Q: The target is bacterial photoactive yellow protein: MMSFVTAEIDSGLATLSREAADAADFGIVKVDDEGKIELYNKYEAELAGVTPAAAEGRNFFTEIAPCTNNKLFHGRFKSGVEADELDTEFNYTFTYKLRPTNVAIRLKRDKESKSNWVFVKKK

The starting nanobody, numbered sequentially rather than by an antibody scheme, is: QLQLVESGGGLVQAGGSLRLSCTASGSTFYMGWFRQGPGKEREFVAYINSIDSGTYYADSVKGRFTISRDNAKNTLYLQMNSLKSEDTAVYYCAARDAKSSTNDIVWGKGTRVTVSS

Here is the predicted structure of the unmutated complex.
Amino acid sequence: MMSFVTAEIDSGLATLSREAADAADFGIVKVDDEGKIELYNKYEAELAGVTPAAAEGRNFFTEIAPCTNNKLFHGRFKSGVEADELDTEFNYTFTYKLRPTNVAIRLKRDKESKSNWVFVKKK
Amino acid sequence: QLQLVESGGGLVQAGGSLRLSCTASGSTFYMGWFRQGPGKEREFVAYINSIDSGTYYADSVKGRFTISRDNAKNTLYLQMNSLKSEDTAVYYCAARDAKSSTNDIVWGKGTRVTVSS
């Protein structure tokens, strides 16, 4: 299945600007290897009910989206970072705002910039 | 296991006020209130996030209801002012267990609010 992530964003992760991320109609979260948020776009902020300023600097898996702190989600991320190879898509249910929200997820590691990305599309 | 216990429901006349409380038995992530009126589906009322204490309200209660949390007491409050007959419902506390790795929302047993005209 073709990814919901646009080709421009997918091919330009090393140089993706905040402005470009905020123009997307899907969630874009950049994290370091430990899961600390470096960029949190407007789409994800509205979905989660937290501001980008409040989210950036916090851990995605243990603080912002703790429903992902398990072997299936966080564990896939950790394994991908360790292997320097991560590009996987799956469906998931977030509980942002205490409401079950079905989402499509893509986890991707950009090897050249060594950056990690969580992409989220509300279904 | 996280448990949520609501209190403060009762009978109140229209225009009156009530304050609901919900005490959590452990650490929580995001807390909120939902309600279910007669013959209706359960609906969102308000929540407070655990990140910056940002609050969010359903349009039907904005300006009349205030959600707050006392972290020292592990207690969530809902101050309900200017009550209307359509606010009649069973009110449920909801939270995410801060220690759980599942996607589950924990619910209280509910407290009944009846607004008489």
């Amino acid at each position: 299945m073709m990814s919901f992530v646009t080709a421009e964003i997918d091919s330009g992760l090393a140089t993706l600007s905040r402005e470009a991320a905020d123009a997307a109609d899907f969630g874009i979260v950049k994290v370091d290897d430990e899961g600390k948020i470096e960029l949190y776009n407007k789409y994800e902020a509205e979905l989660a009910g937290v501001t980008p300023a409040a989210a950036e600097g916090r851990n995605f898996f243990t603080e912002i989206a703790p429903c992902t702190n398990n072997k299936l989600f966080h564990g896939r991320f950790k394994s991908g970072v360790e292997a320097d190879e991560l590009d996987t898509e799956f469906n998931y249910t977030f509980t942002y705002k205490l409401r079950p929200t079905n989402v499509a997820i893509r986890l991707k590691r950009d090897k050249e910039s060594k950056s990690n990305w969580v992409f989220v599309k509300k279904k | 296991q996280l448990q949520l216990v609501e209190s403060g429901g009762g009978l109140v006349q229209a225009g009156g006020s009530l304050r609901l409380s919900c005490t959590a038995s452990g650490s929580t992530f995001y807390m909120g209130w939902f309600r279910q009126g007669p013959g209706k589906e359960r609906e969102f009322v308000a929540y407070i996030n655990s990140i910056d204490s940002g609050t969010y309200y359903a349009d039907s209660v904005k300006g009349r209801f205030t959600i707050s949390r006392d972290n020292a007491k592990n207690t969530l409050y809902l101050q309900m002012n200017s009550l209307k007959s359509e606010d009649t419902a069973v009110y449920y506390c909801a939270a995410r267990d801060a220690k759980s790795s599942t996607n589950d929302i924990v619910w209280g047993k509910g407290t009944r609010v009846t607004v008489s005209s």

A: All structures and binding effects here are predictions rather than measurements, and they may be mistaken.

Q: What happens with F29→E in the binder's CDR1 together with N103→I in CDR3?

A: Predicted affinity falls. In the starting design, F29 rests against the target's P66, while N103 touches target C67 and T95 and hydrogen-bonds to the backbone of T93. The variant cannot be placed reliably, so its contacts are unknown. A charge beside proline or the loss of the amide could each be costly.

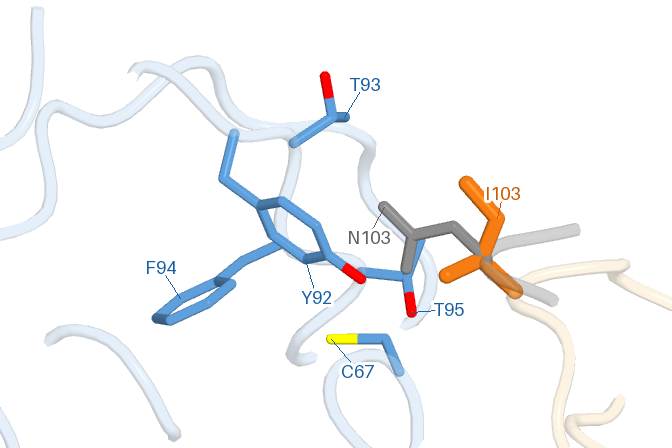
N103→I is shown with the old side chain gray, the new one orange, and target C67, Y92, T93, F94 and T95 blue. In every panel, a dashed line is a polar contact in that particular model; the description keeps to bonds found in a majority of the models.

Q: What about R96→Q and S101→G, both in CDR3?

A: This variant scores above the start and becomes the incumbent, the design that further substitutions build on. Q96 keeps arginine's hydrogen bond to target T95 but gives up the C67 contact. G101 retains the bond to target N70, which uses the binder's backbone and needs no side chain. Elsewhere, binder D52 gains hydrogen bonds to target T51. Neither substitution can be credited alone.

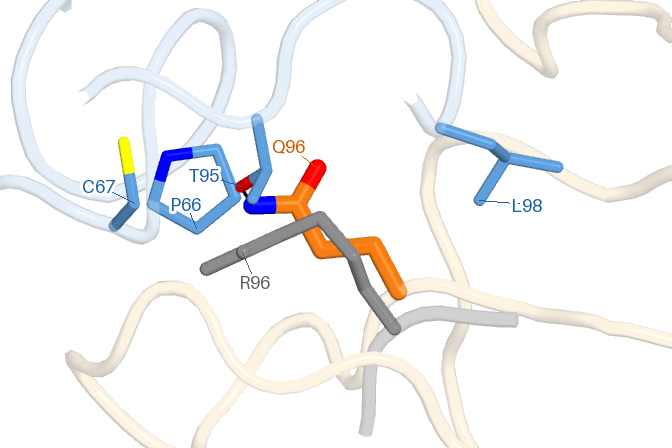
R96→Q is shown beside target P66, C67, T95 and L98.

Q: How does G32→E, at the end of CDR1, fare?

A: It scores far below the incumbent. G32 only grazes target L98, and with glutamate there is no dependable binding geometry. A larger, charged group probably fits poorly so near that hydrophobic leucine.

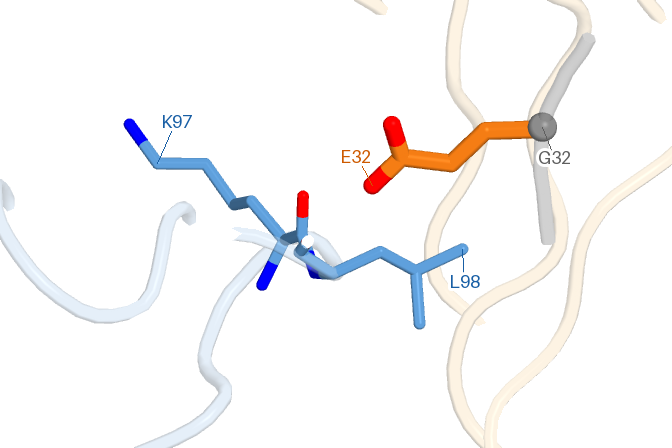
G32→E is shown near target K97 and L98.

Q: And F29→M on its own?

A: Predicted affinity rises sharply, and M29 is carried forward. In the incumbent, phenylalanine lies against target E63, I64 and P66. Methionine keeps the two nonpolar partners and drops the glutamate. Its flexible chain may fit this patch better than a rigid ring does, even though it touches less of the target.

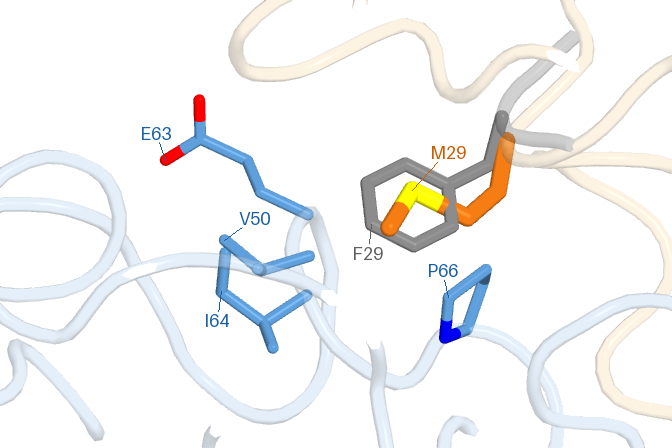
F29→M is shown with target V50, E63, I64 and P66.

Q: Next door in CDR1, what does Y30→W do?

A: It lowers predicted affinity a great deal. Y30 sits against target Y96, K97 and L98 and hydrogen-bonds to the backbone of A48. Tryptophan keeps Y96 and L98 and reaches I64 and P66, but loses K97 and the hydrogen bond. Binder F44 also gains contact with target R99. The new packing apparently cannot replace tyrosine's fit and well-placed hydroxyl.

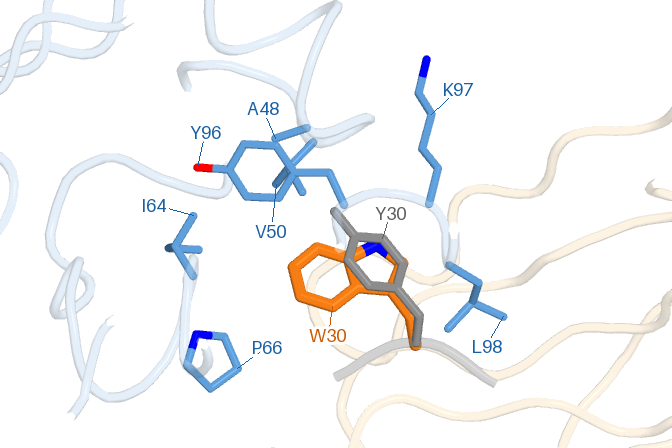
Y30→W is shown among target A48, I64, P66, Y96, K97 and L98.

Q: What comes of D52→F in CDR2 with A95→V at the base of CDR3?

A: The pair lands far below the incumbent. D52 bonds to the backbone of target T51 and touches A54, whereas phenylalanine lies against V50, R58 and I64. Binder I51 loses target V50 and A54, and binder N49 loses its bond to the target's G49 backbone. Position 95 only brushes target L98 either way. The contacts suggest a disrupted CDR2, though valine may contribute.

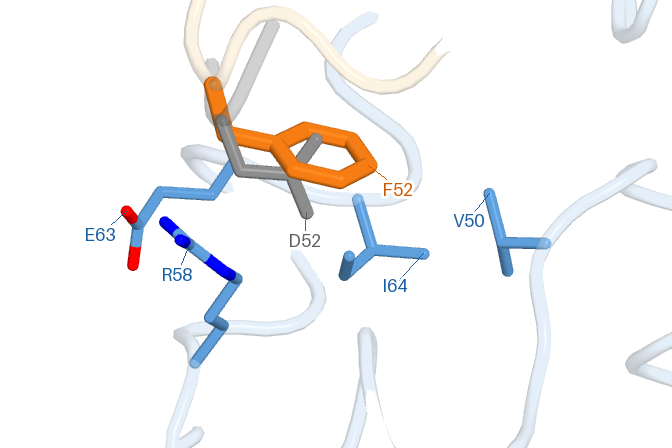
D52→F is shown near target V50, R58, E63 and I64, with the old binder laid onto the new pose.

Q: How about N103→M in CDR3?

A: Predicted affinity falls. Methionine still touches target T93 but lacks asparagine's hydrogen bond to that residue's backbone. A long nonpolar chain may be a poor neighbor for the polar backbone of this strand.

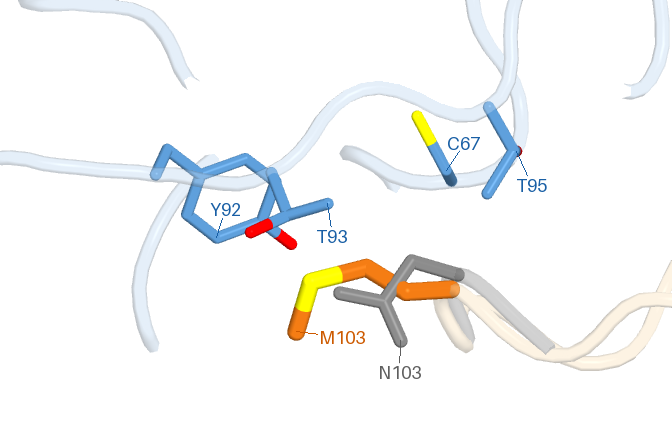
N103→M is shown with target C67, Y92, T93 and T95.

Q: What if Y30→R is combined with G101→F?

A: The variant scores far below the incumbent. The binder shifts, and R30 bonds to the backbones of target E63 and I64 instead of A48, while touching P66 and L98. F101 loses the bond to target N70 and merely skims N69. Binder Y47, Y56 and N103 pick up contacts, but M29 loses target P66, and D52 and N103 lose their bonds to the target's T51 and T93 backbones. Either substitution could drive this rearrangement.

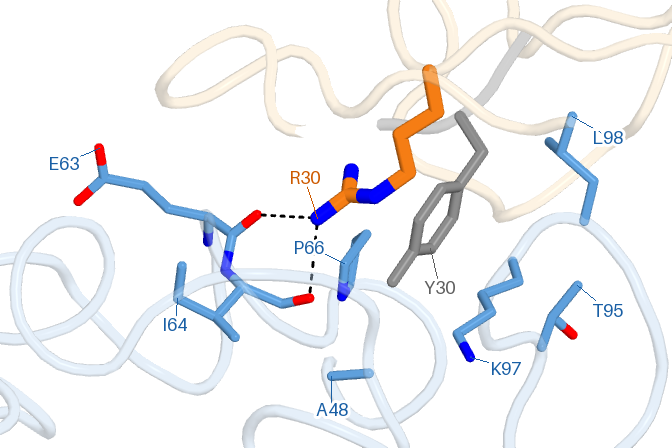
Y30→R is shown among target A48, E63, I64, P66, K97 and L98.

Q: What is the effect of Y47→A, at the start of CDR2?

A: Predicted affinity rises, making this the new incumbent. Tyrosine presses against target K97, while alanine hardly reaches K97 or L98. Meanwhile, binder F44 gains contact with target R99, binder D52 meets target V50, and binder Y56 bonds to the target's G49 backbone. Removing the ring plausibly lets the surrounding residues settle closer.

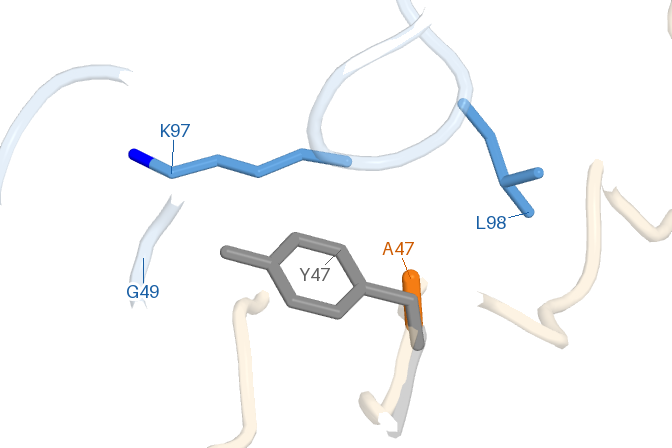
Y47→A is shown beside target G49, K97 and L98.

Q: And M29→L together with K99→Y in CDR3?

A: There is a large fall in predicted affinity. Leucine keeps target P66 but loses I64, perhaps because its branched chain lacks methionine's reach. Binder position 99 has no lasting target contact in either form. Binder A98 gains target P66, while at target T95, N103 trades a backbone hydrogen bond for simple contact and I105 lets go. The two substitutions' effects cannot be separated.

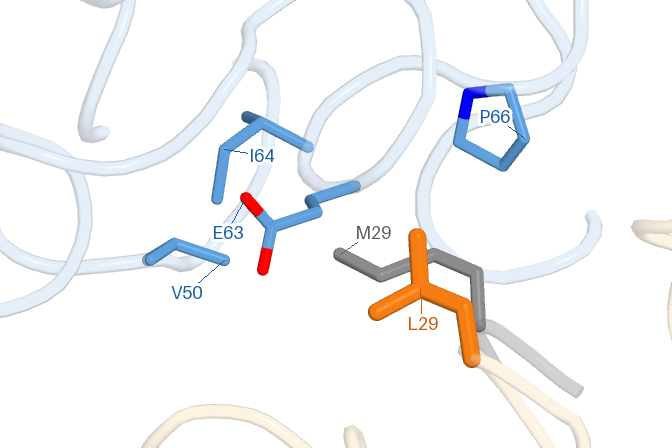
M29→L is shown with target V50, E63, I64 and P66.

Q: How does D52→V do alone?

A: It scores far below the incumbent. Valine preserves the contacts with target V50 and A54, but cannot make aspartate's hydrogen bonds to the side chain and backbone of T51. Binder N49 also loses its bond to target G49, and binder I51 loses V50 and A54. This suggests that aspartate holds the surrounding loop in place.

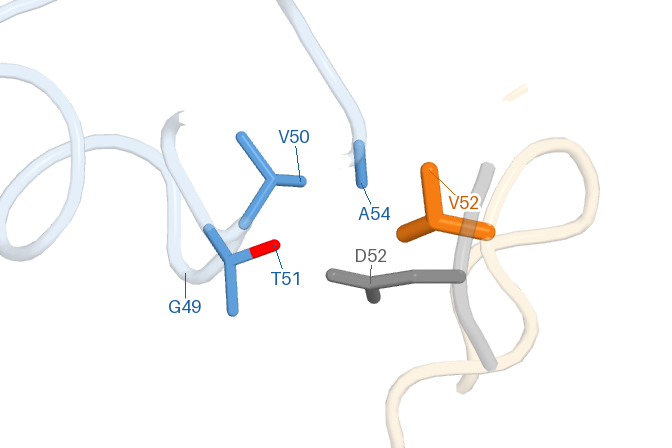
D52→V is shown near target G49, V50, T51 and A54.

Q: What about D52→Y with A98→L in CDR3?

A: Predicted affinity drops steeply. In the incumbent, D52 bonds to target T51, and A98 lightly brushes target T62 and P66. The variant's placement is too uncertain to read contacts from. Losing aspartate is a plausible cause, given the valine result, but leucine's share is unknown.

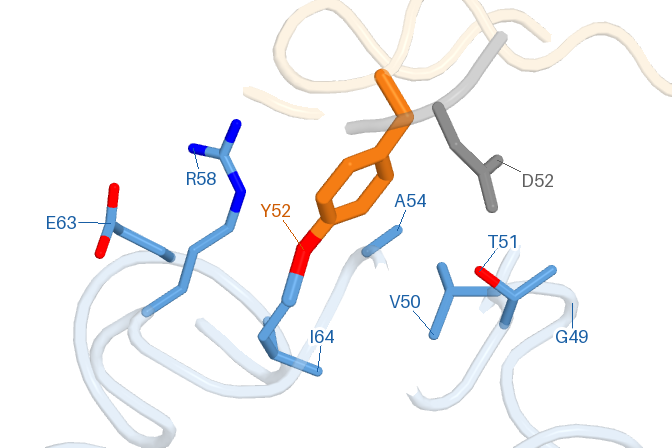
D52→Y is shown among target V50, T51, A54, R58 and I64.

Q: What follows from Y56→Q, just past CDR2, plus the reversion Q96→R?

A: Together they score far below the incumbent. Q56 still touches target K97, but loses tyrosine's contact with G49 and the bond to its backbone. R96 rests on target T95, which Q96 only grazes in this incumbent, and binder N103 exchanges its backbone bond to T95 for plain contact. Both sites lose a hydrogen bond, so either could matter.

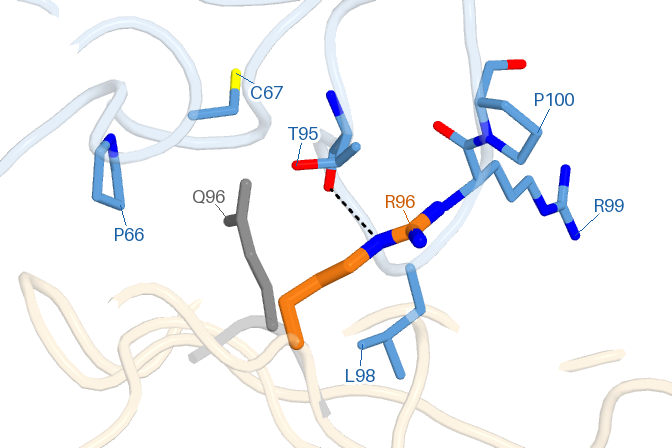
Q96→R is shown with target P66, C67, T95, L98, R99 and P100.

Q: What does N103→G do?

A: Predicted affinity is essentially unchanged, and the incumbent keeps N103. Glycine loses the contact and hydrogen bond with target T93 but retains the backbone bond to T95, while binder I105 loses its T95 contact. The T93 bond therefore looks dispensable here. Methionine's earlier penalty may reflect its bulk more than the missing bond.

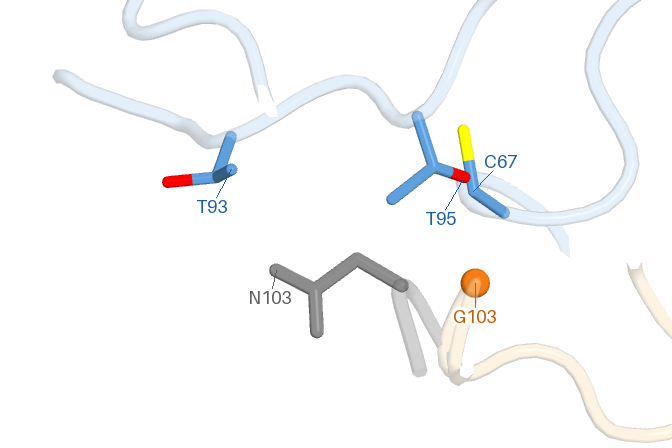
N103→G is shown beside target C67, T93 and T95.

Q: And D97→S, also in CDR3?

A: It scores about level with the incumbent and is not adopted. Both side chains make only glancing contact with target P66. Binder N103's backbone bond to target T95 and I105's contact there disappear at little apparent cost, so those losses alone probably don't explain the large falls in other variants.

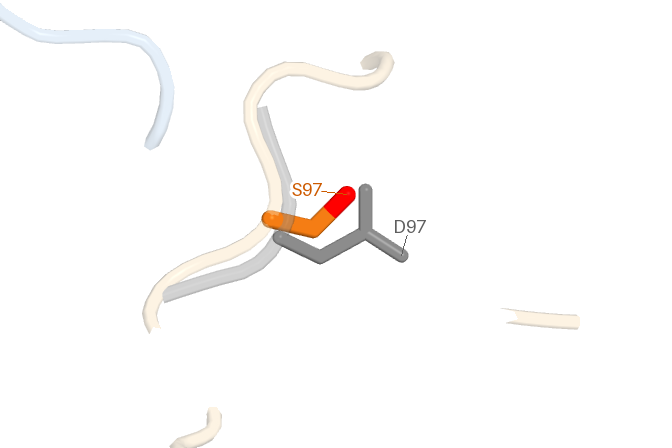
D97→S is shown with no target residue close enough to be drawn.

Q: How does Y30→I compare?

A: Predicted affinity falls a long way. No trustworthy arrangement of the complex emerges, so the new contacts are unknown. Short, branched isoleucine has neither a ring to lay along target Y96, K97 and L98 nor a hydroxyl to offer A48, which suggests that hydrophobicity alone is insufficient here.

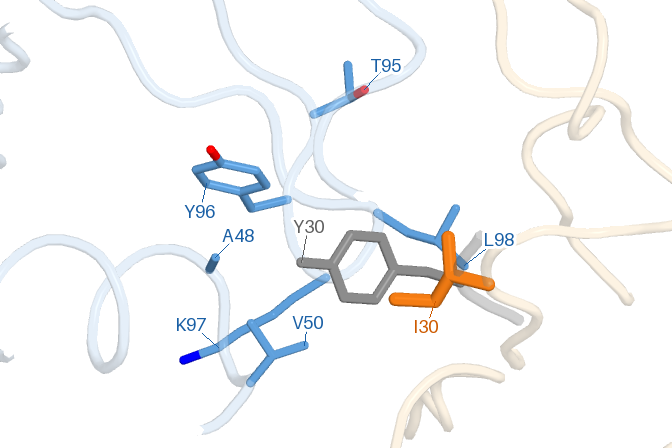
Y30→I is shown among target A48, V50, Y96, K97 and L98.

Q: What happens with D52→P?

A: The variant ranks far below the incumbent. Proline gives up target V50, A54 and the bonds to T51, leaving a faint touch on R58. Binder Y30 and N49 lose their bonds to the target backbone, and M29 loses target I64. New contacts from binder A47 to target K97 and binder N103 to target C67 do not compensate. Proline may distort the loop as well as remove its anchor.

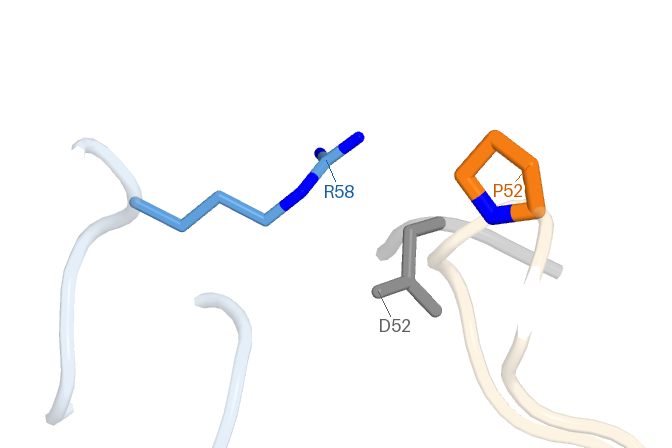
D52→P is shown near target R58, with the old binder laid onto the new pose.

Q: And G32→N?

A: Predicted affinity is much lower. Asparagine makes fuller contact with target L98 than glycine does, but binder D52 loses its bond to the side chain of target T51, and N103's backbone bond and I105's contact with target T95 go too. Taken with the glutamate result, this suggests there is little room for a polar side chain beside L98.

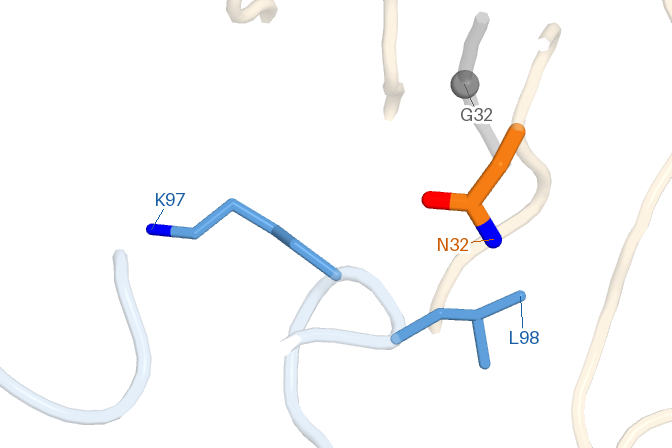
G32→N is shown beside target K97 and L98.

Q: Which design is best overall?

A: The incumbent carrying F29→M, Y47→A, R96→Q and S101→G, with predicted affinity far above the start and a confidently modelled interface. Its sequence is: QLQLVESGGGLVQAGGSLRLSCTASGSTMYMGWFRQGPGKEREFVAAINSIDSGTYYADSVKGRFTISRDNAKNTLYLQMNSLKSEDTAVYYCAAQDAKSGTNDIVWGKGTRVTVSS

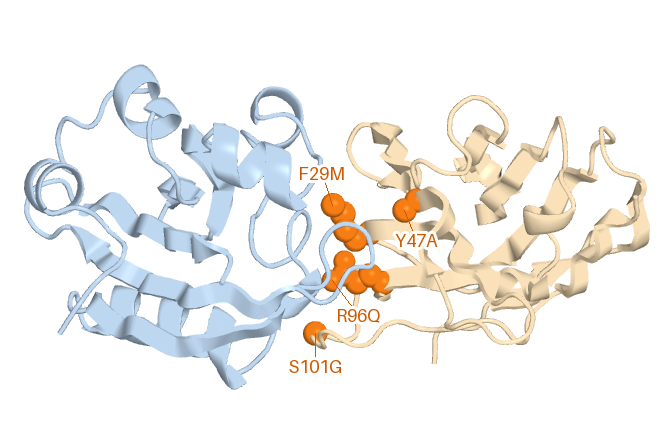
The final complex is shown with the target pale blue, the binder pale orange, and side chains that differ from the start as orange spheres.

Q: What does this target want from a binder?

A: The predictions favor nonpolar contact around target L98, I64 and P66, framed by hydrogen bonds to the target's backbone. Binder Y30, F34 and I105 gather around L98, with tyrosine at 30 also bonding to target A48. Flexible methionine at 29 suits the I64 and P66 patch. In and around CDR2, the predictions favor aspartate at 52 bonding to target T51, with binder I51 supplying hydrophobic contact and N49 and Y56 bonding to target G49.

Small residues are favored at binder positions 32 and 47: glycine and alanine, respectively. CDR3 meets target N70 and T95 partly through its own backbone, and tolerates serine at 97 or glycine at 103. The predictions argue against replacing Y30 or D52, putting a larger polar residue at 32, or placing a bulky hydrophobic one at 103. Extra contact tends not to pay when it displaces the hydrogen bonds along target A48 to T51.